The target is LigA protein from Kutzneria, possibly a single domain of it: MTGSHLTVDVAHHGRAAIVRLAGEIGLRTVGHLRSALLKCLADEPSGVVVELDGTTVGAPIALGAFGTLARRAAEWPGVLVALAVSDGTVRDLLRRTALDEAVPTFSTVAEAVRALGTMPERQHAVMELPAEIASAARARRFVNDTCEGWNVDGLCEDACLVASELVENAVHHARSQALLRLDLSRGILTISVRDDAPAPPRRHTVGTAPTGGRGMYIVDVIARAWGYAPTWAGGKVVWAVLSDGA

The starting binder is a nanobody: QVQLVESGGGLVQTGDSLRLSCAASGRTFSIDMMGWFRQAPGKERELVAAINLFDGSPYYADFAKGRFTISRDNAKNMLYLRMSSLKPEDTAVYYCAAADMFMSPSKANGYDYWGQGTQVTVSS

Here is the predicted structure of the unmutated complex.
Amino acid sequence: MTGSHLTVDVAHHGRAAIVRLAGEIGLRTVGHLRSALLKCLADEPSGVVVELDGTTVGAPIALGAFGTLARRAAEWPGVLVALAVSDGTVRDLLRRTALDEAVPTFSTVAEAVRALGTMPERQHAVMELPAEIASAARARRFVNDTCEGWNVDGLCEDACLVASELVENAVHHARSQALLRLDLSRGILTISVRDDAPAPPRRHTVGTAPTGGRGMYIVDVIARAWGYAPTWAGGKVVWAVLSDGA
Amino acid sequence: QVQLVESGGGLVQTGDSLRLSCAASGRTFSIDMMGWFRQAPGKERELVAAINLFDGSPYYADFAKGRFTISRDNAKNMLYLRMSSLKPEDTAVYYCAAADMFMSPSKANGYDYWGQGTQVTVSS
């Protein structure tokens, strides 16, 4: 209904997401566009190509969504975003708004995919956790074992704390199963928890329990960056990026 | 471009309350997050409170919990910080900030737009 003027179709080329847009990009559709693009990132693709050939631009300021997406994608999941457009009209708008300086722009999807290049393989580990009190403890053991196996002991303590808080948020506040995922690439460890609840992660409200339920403040202190994204299934993923800074 | 203008600072006594306001203008439809930061002399700028503009969820620094409330008025493009039970250690310049995307609300370098600041001084 609200997105009736812009459709989003997602295909894949290897692990890269190819997002084909059709319809109008403007003030009434930018919310839908942003949500769809964030959902694509939630699947942790190796890169994103946005194809614009099927679009018209009703409000050029809405194109800023692509620059914002590229900046977000660089933090998590740590991938490049590129635009593909052969249409002279839309391409001219990208130039006039200087968006082509912020986001790599190519004439074809094939050129854009090739420019994303070969991304380093990432190691990942996944654990499904039920909506139970014990799940945070299970998450900590899983993280500890994984960090040992990946030889990233320097990040292990912080990763356990972060994973515990993310899982507790999903299990306690969202009352949801949690899919815990760890990714390691180029010394950067990413922790993410997917759940079935669309509401953003919450901090513990003041004046309730004497202990526990610290919410996201520990994540906010420890992580280099953290955020959340909606998923195609209607829930969310909450993610945190750790690096040793050394 | 987003412009932010703070108001409502001033000199108050310990125990007083004060409400800061921040007027936002420009392409405000594109911002996901706003917050209040403070900077005391000789200290780094630190988060006081932030709010997710998509769903209204607030995030508070530990020192602010129970004493400060962040809120917004979408119709007026206004962000507020109600501060109660003020202490001398709350003396600082308070800044309004905004970001295009919600990410790491406590980290100042994640915010894209900043106001000029308003001084709050709490006397004993």

Residues are numbered sequentially along each chain, without an antibody numbering scheme. The nanobody's CDR3 lies against target strand residues W226 and Y228 and reaches helix residues R72, E75 and D220. CDR1 meets target L27, R34 and I61, while CDR2 sits near target P200, R203 and Y228.

All structures and effects on binding here are a prediction model's presumably reasonable guesses, not measurements. Mutations are always in the binder, and each design is compared with the baseline, the best design so far.

## Design 1: F102L and P105Q

In CDR3, F102 rests on target W226 and Y228, and P105 on D220 and W226. What happens when both rings are replaced?

The pair is predicted to diminish binding sharply. The model cannot place this nanobody reliably, so its contacts are unknown. One or both rings probably help seat the loop.

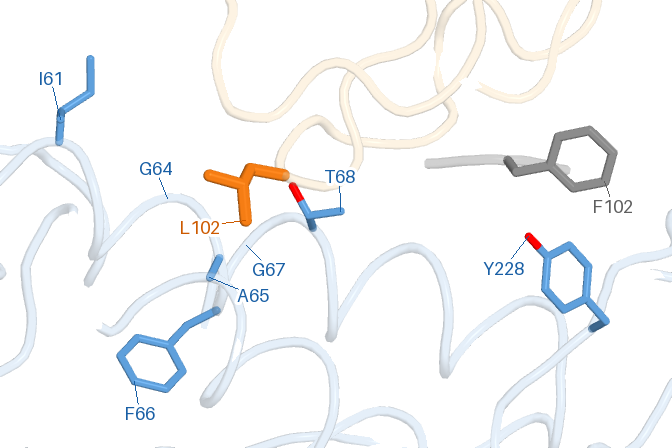
F102L overlaid on the earlier pose near target T68 and Y228, with the old side chain gray, the new one orange and the target blue. Dashes in these pictures mark polar contacts in a single prediction; the description keeps to bonds found in a majority of the models.

## Design 2: M101F and N109R

M101 touches target R72, while N109, also in CDR3, has no stable partner. How do a ring and a positive charge fare here?

This design ranks far higher and becomes the baseline. F101 spreads over target T68, L69 and R72, and R109 hydrogen-bonds to the R224 backbone. Broader packing, longer reach or both could be responsible.

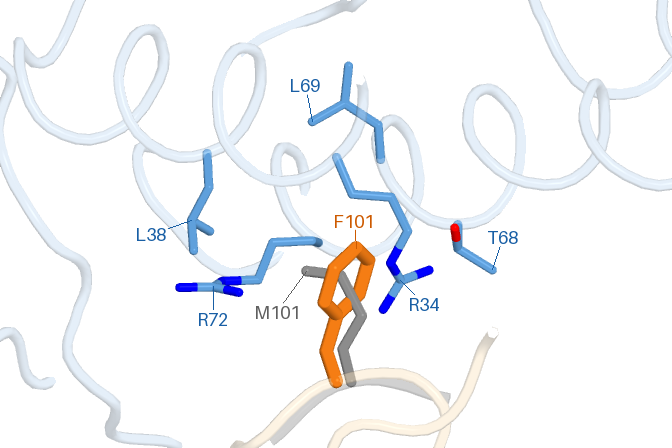
M101F beside target T68, L69 and R72.

## Design 3: F101W and R109N

F101 covers target T68, L69 and R72, and R109 bonds to R224. What if the ring grows while asparagine returns?

The nanobody is predicted to bind more weakly. W101 adds target R34, L38 and a hydrogen bond to the T68 backbone, but N109 finds no partner. Either the lost bond or the extra bulk may be the cost.

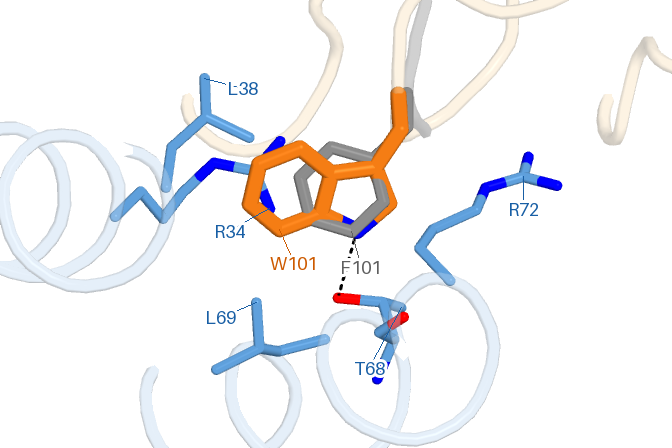
F101W among target R34, L38, T68, L69 and R72.

## Design 4: K107F

K107 in CDR3 hydrogen-bonds to the backbone of target A223 and R224. Can an aromatic ring serve instead?

The mutation is predicted to diminish binding. F107 lies against target E75 and A225, the nanobody shifts, and several polar contacts elsewhere disappear. Phenylalanine cannot donate lysine's hydrogen bonds, which probably matters.

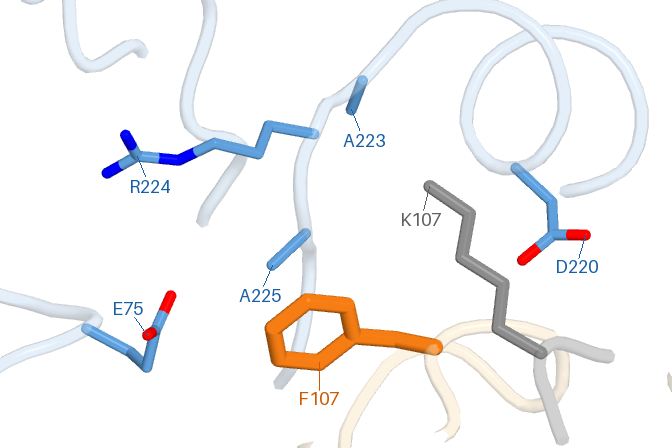
K107F near target E75, A223, R224 and A225.

## Design 5: F29I and S106L

F29 in CDR1 touches target L27, V30 and I61, and S106 in CDR3 hydrogen-bonds to D220. How do two branched hydrophobic residues compare?

They rank far lower. I29 loses target I61, and L106 presses on R203 and D220 without the hydrogen bond. Covering a carboxylate with leucine is plausibly costly, though I29 may contribute.

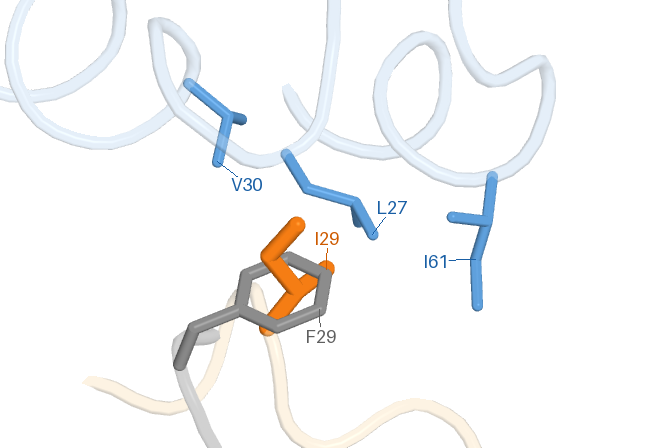
F29I beside target L27, V30 and I61.

## Design 6: F29L and S30M

F29 sits on that same hydrophobic patch, and the backbone of its neighbor S30 bonds to target R34. What does reshaping both do?

Predicted binding is about unchanged, and the baseline stays. L29 keeps only target L27, while M30 reaches V30, G64 and A65. The gains may offset the losses.

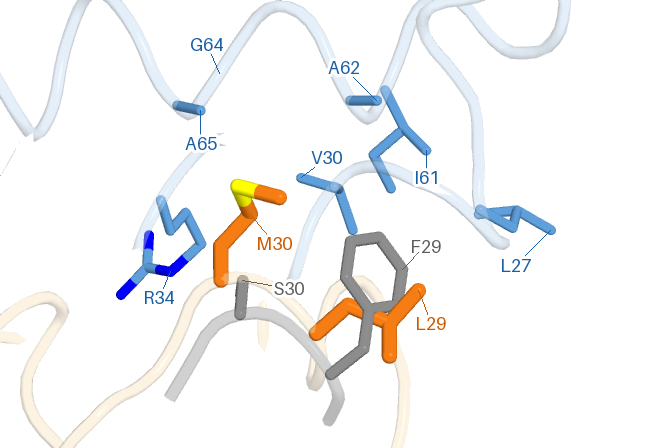
F29L and S30M near target L27, V30, G64 and A65.

## Design 7: F29L and F101L

F29 contacts target L27, V30 and I61, and F101 contacts T68, L69 and R72. Can leucine stand in for both?

This version is predicted to bind more weakly. L29 loses target I61, and L101 loses L69. F29L was tolerated alongside S30M, so suspicion falls on the smaller residue at 101, although M30 may have compensated there.

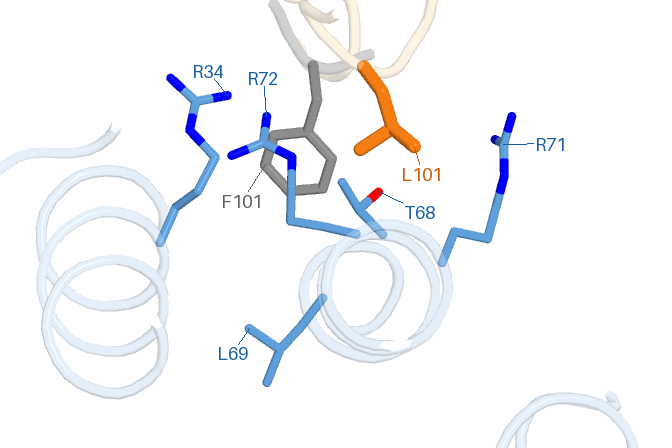
F101L beside target T68, L69 and R72.

## Design 8: F54I

F54 in CDR2 has no lasting contact with the target. Does swapping it for isoleucine matter?

The mutation is predicted to boost binding greatly, and it is carried forward. I54 packs against target Y228 and the nanobody shifts, trading some polar contacts for hydrogen bonds from R27 to the target's I61 backbone and from D100 to target T68. The compact side chain may let the whole interface settle better.

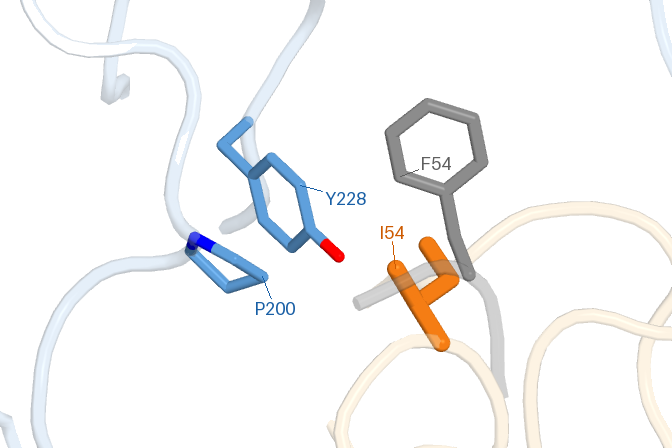
F54I near target P200 and Y228.

## Design 9: Y59F and F102Y

Y59 in CDR2 leans on target R203, and F102 on W226 and Y228. What comes of removing one hydroxyl and adding another?

The result ranks lower. F59 moves to target Y217 and D220, Y102 keeps the same partners, and binder R27 loses its bond to I61. These contacts do not clearly explain the drop.

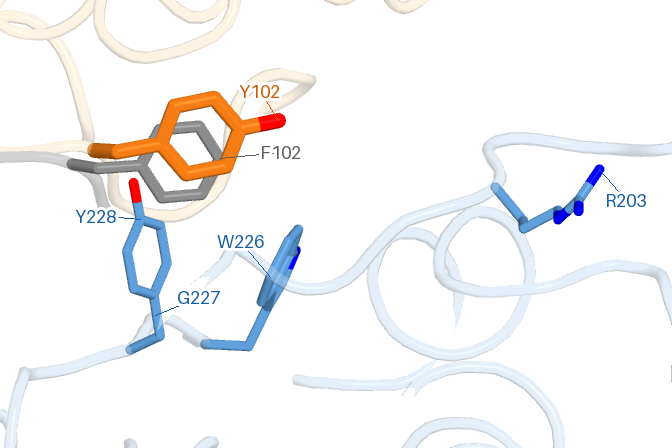
F102Y beside target W226, G227 and Y228.

## Design 10: F102P and M103R

F102 lies on target W226 and Y228, and M103 on E75 and W239. How do proline and arginine fit this stretch of CDR3?

The design is predicted to bind much more weakly. R103 forms a salt bridge with target E75 and keeps W239, but P102 only grazes G227, and the pose moves. Lost aromatic packing or a distorted loop likely outweighs the charge pair.

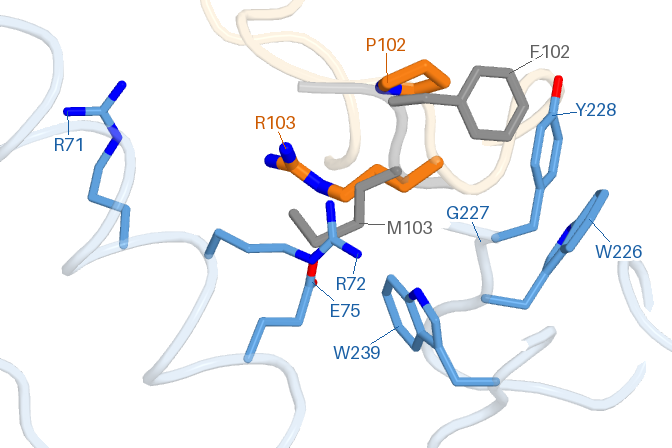
F102P and M103R near target E75, W226, Y228 and W239.

## Design 11: Y59Q and F101W

Y59 touches target R203, and F101 now spans R34, L38, T68, L69 and R72. What do glutamine and tryptophan offer?

Together they are predicted to diminish binding. Q59 trades target R203 for a hydrogen bond to D220, while W101 bonds to T68 but reaches no new residues. The new bonds may not repay the lost ring at 59 or the bulk at 101.

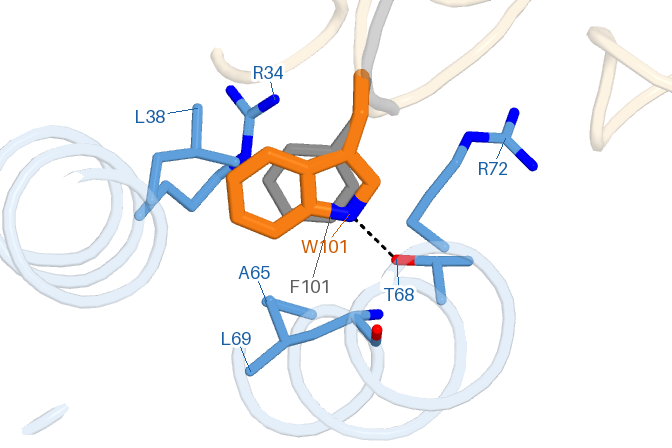
F101W among target R34, L38, T68, L69 and R72.

## Design 12: N52S and Y59W

In CDR2, N52 hydrogen-bonds to target Y228, and Y59 rests on R203. What if the first shrinks and the second grows?

The nanobody is predicted to bind more tightly, making this the baseline. S52 scarcely reaches target Y228, but W59 covers R203, M216, Y217, D220 and W226, and binder P58 gains backbone hydrogen bonds to R203 and Y217. The broad indole is the likelier cause, though neither mutation is tested alone.

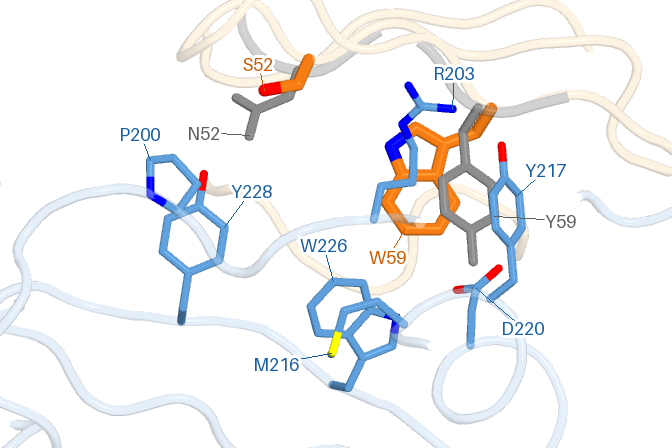
N52S and Y59W near target R203, M216, Y217, W226 and Y228.

## Design 13: F102W and D112T

F102 packs on target W226 and Y228, while D112 in CDR3 touches T68 and forms a salt bridge with R71. How do tryptophan and threonine compare?

The pair ranks lower. W102 adds target G227, but T112 loses both partners and binder I54 leaves Y228. The missing salt bridge or crowding by the larger ring could explain it.

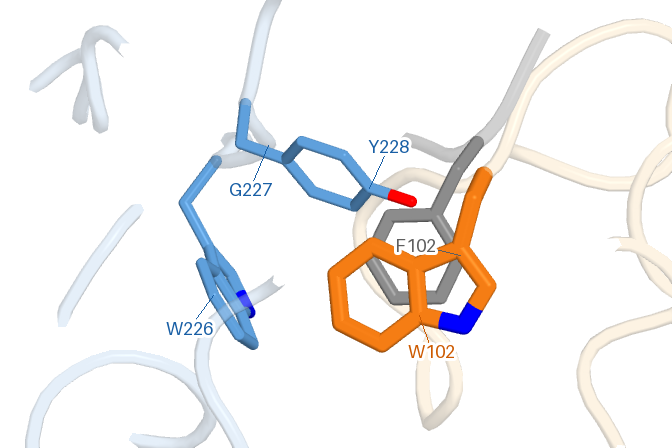
F102W beside target W226, G227 and Y228.

## Design 14: F101L and M103S

F101 spans five target residues, including R34 and L69, and M103 touches E75, A225 and W239. What happens with smaller side chains?

They are predicted to diminish binding severely. L101 loses target R34 and L69, and S103 retains only E75, through a hydrogen bond. Both changes probably leave nonpolar surface uncovered.

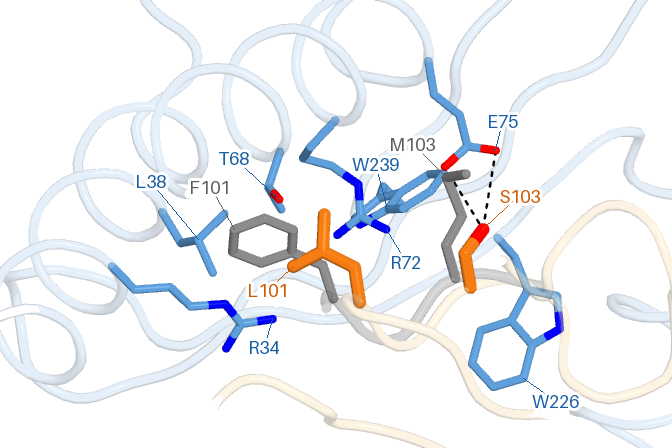
F101L and M103S near target T68, R72, E75 and W239.

## What this target wants

The best design is design 12, which carries N52S, F54I, Y59W, M101F and N109R and ranks far above the start, with a confidently predicted interface: QVQLVESGGGLVQTGDSLRLSCAASGRTFSIDMMGWFRQAPGKERELVAAISLIDGSPWYADFAKGRFTISRDNAKNMLYLRMSSLKPEDTAVYYCAAADFFMSPSKARGYDYWGQGTQVTVSS

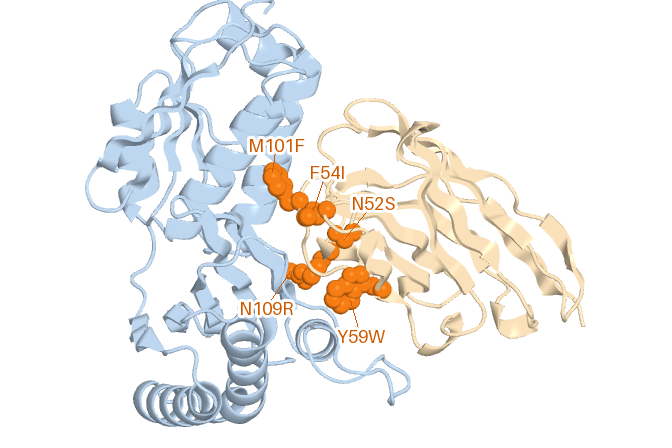
The final complex, with the target pale blue, the binder pale orange and the mutated side chains as orange spheres.

The predictions favor a hydrophobic CDR3 core: F101 against target T68, L69 and R72, F102 on W226 and Y228, M103 beside W239, and P105 on W226. In CDR2, they favor compact isoleucine at 54 against target Y228 and broad tryptophan at 59 near M216 and Y217.

Polar contacts surround this core. Binder S104 pairs with the target's W226 backbone, S106 bonds to D220, and K107 bonds to nearby backbone. R109 and D112 form salt bridges with target E75 and R71.

The predictions argue against hydrophobic replacements at 106 or 107, shrinking 103, and replacing phenylalanine at 101 or 102 with either larger or smaller residues. Only F54I and K107F are tested alone, so the other preferences remain inferences from paired mutations.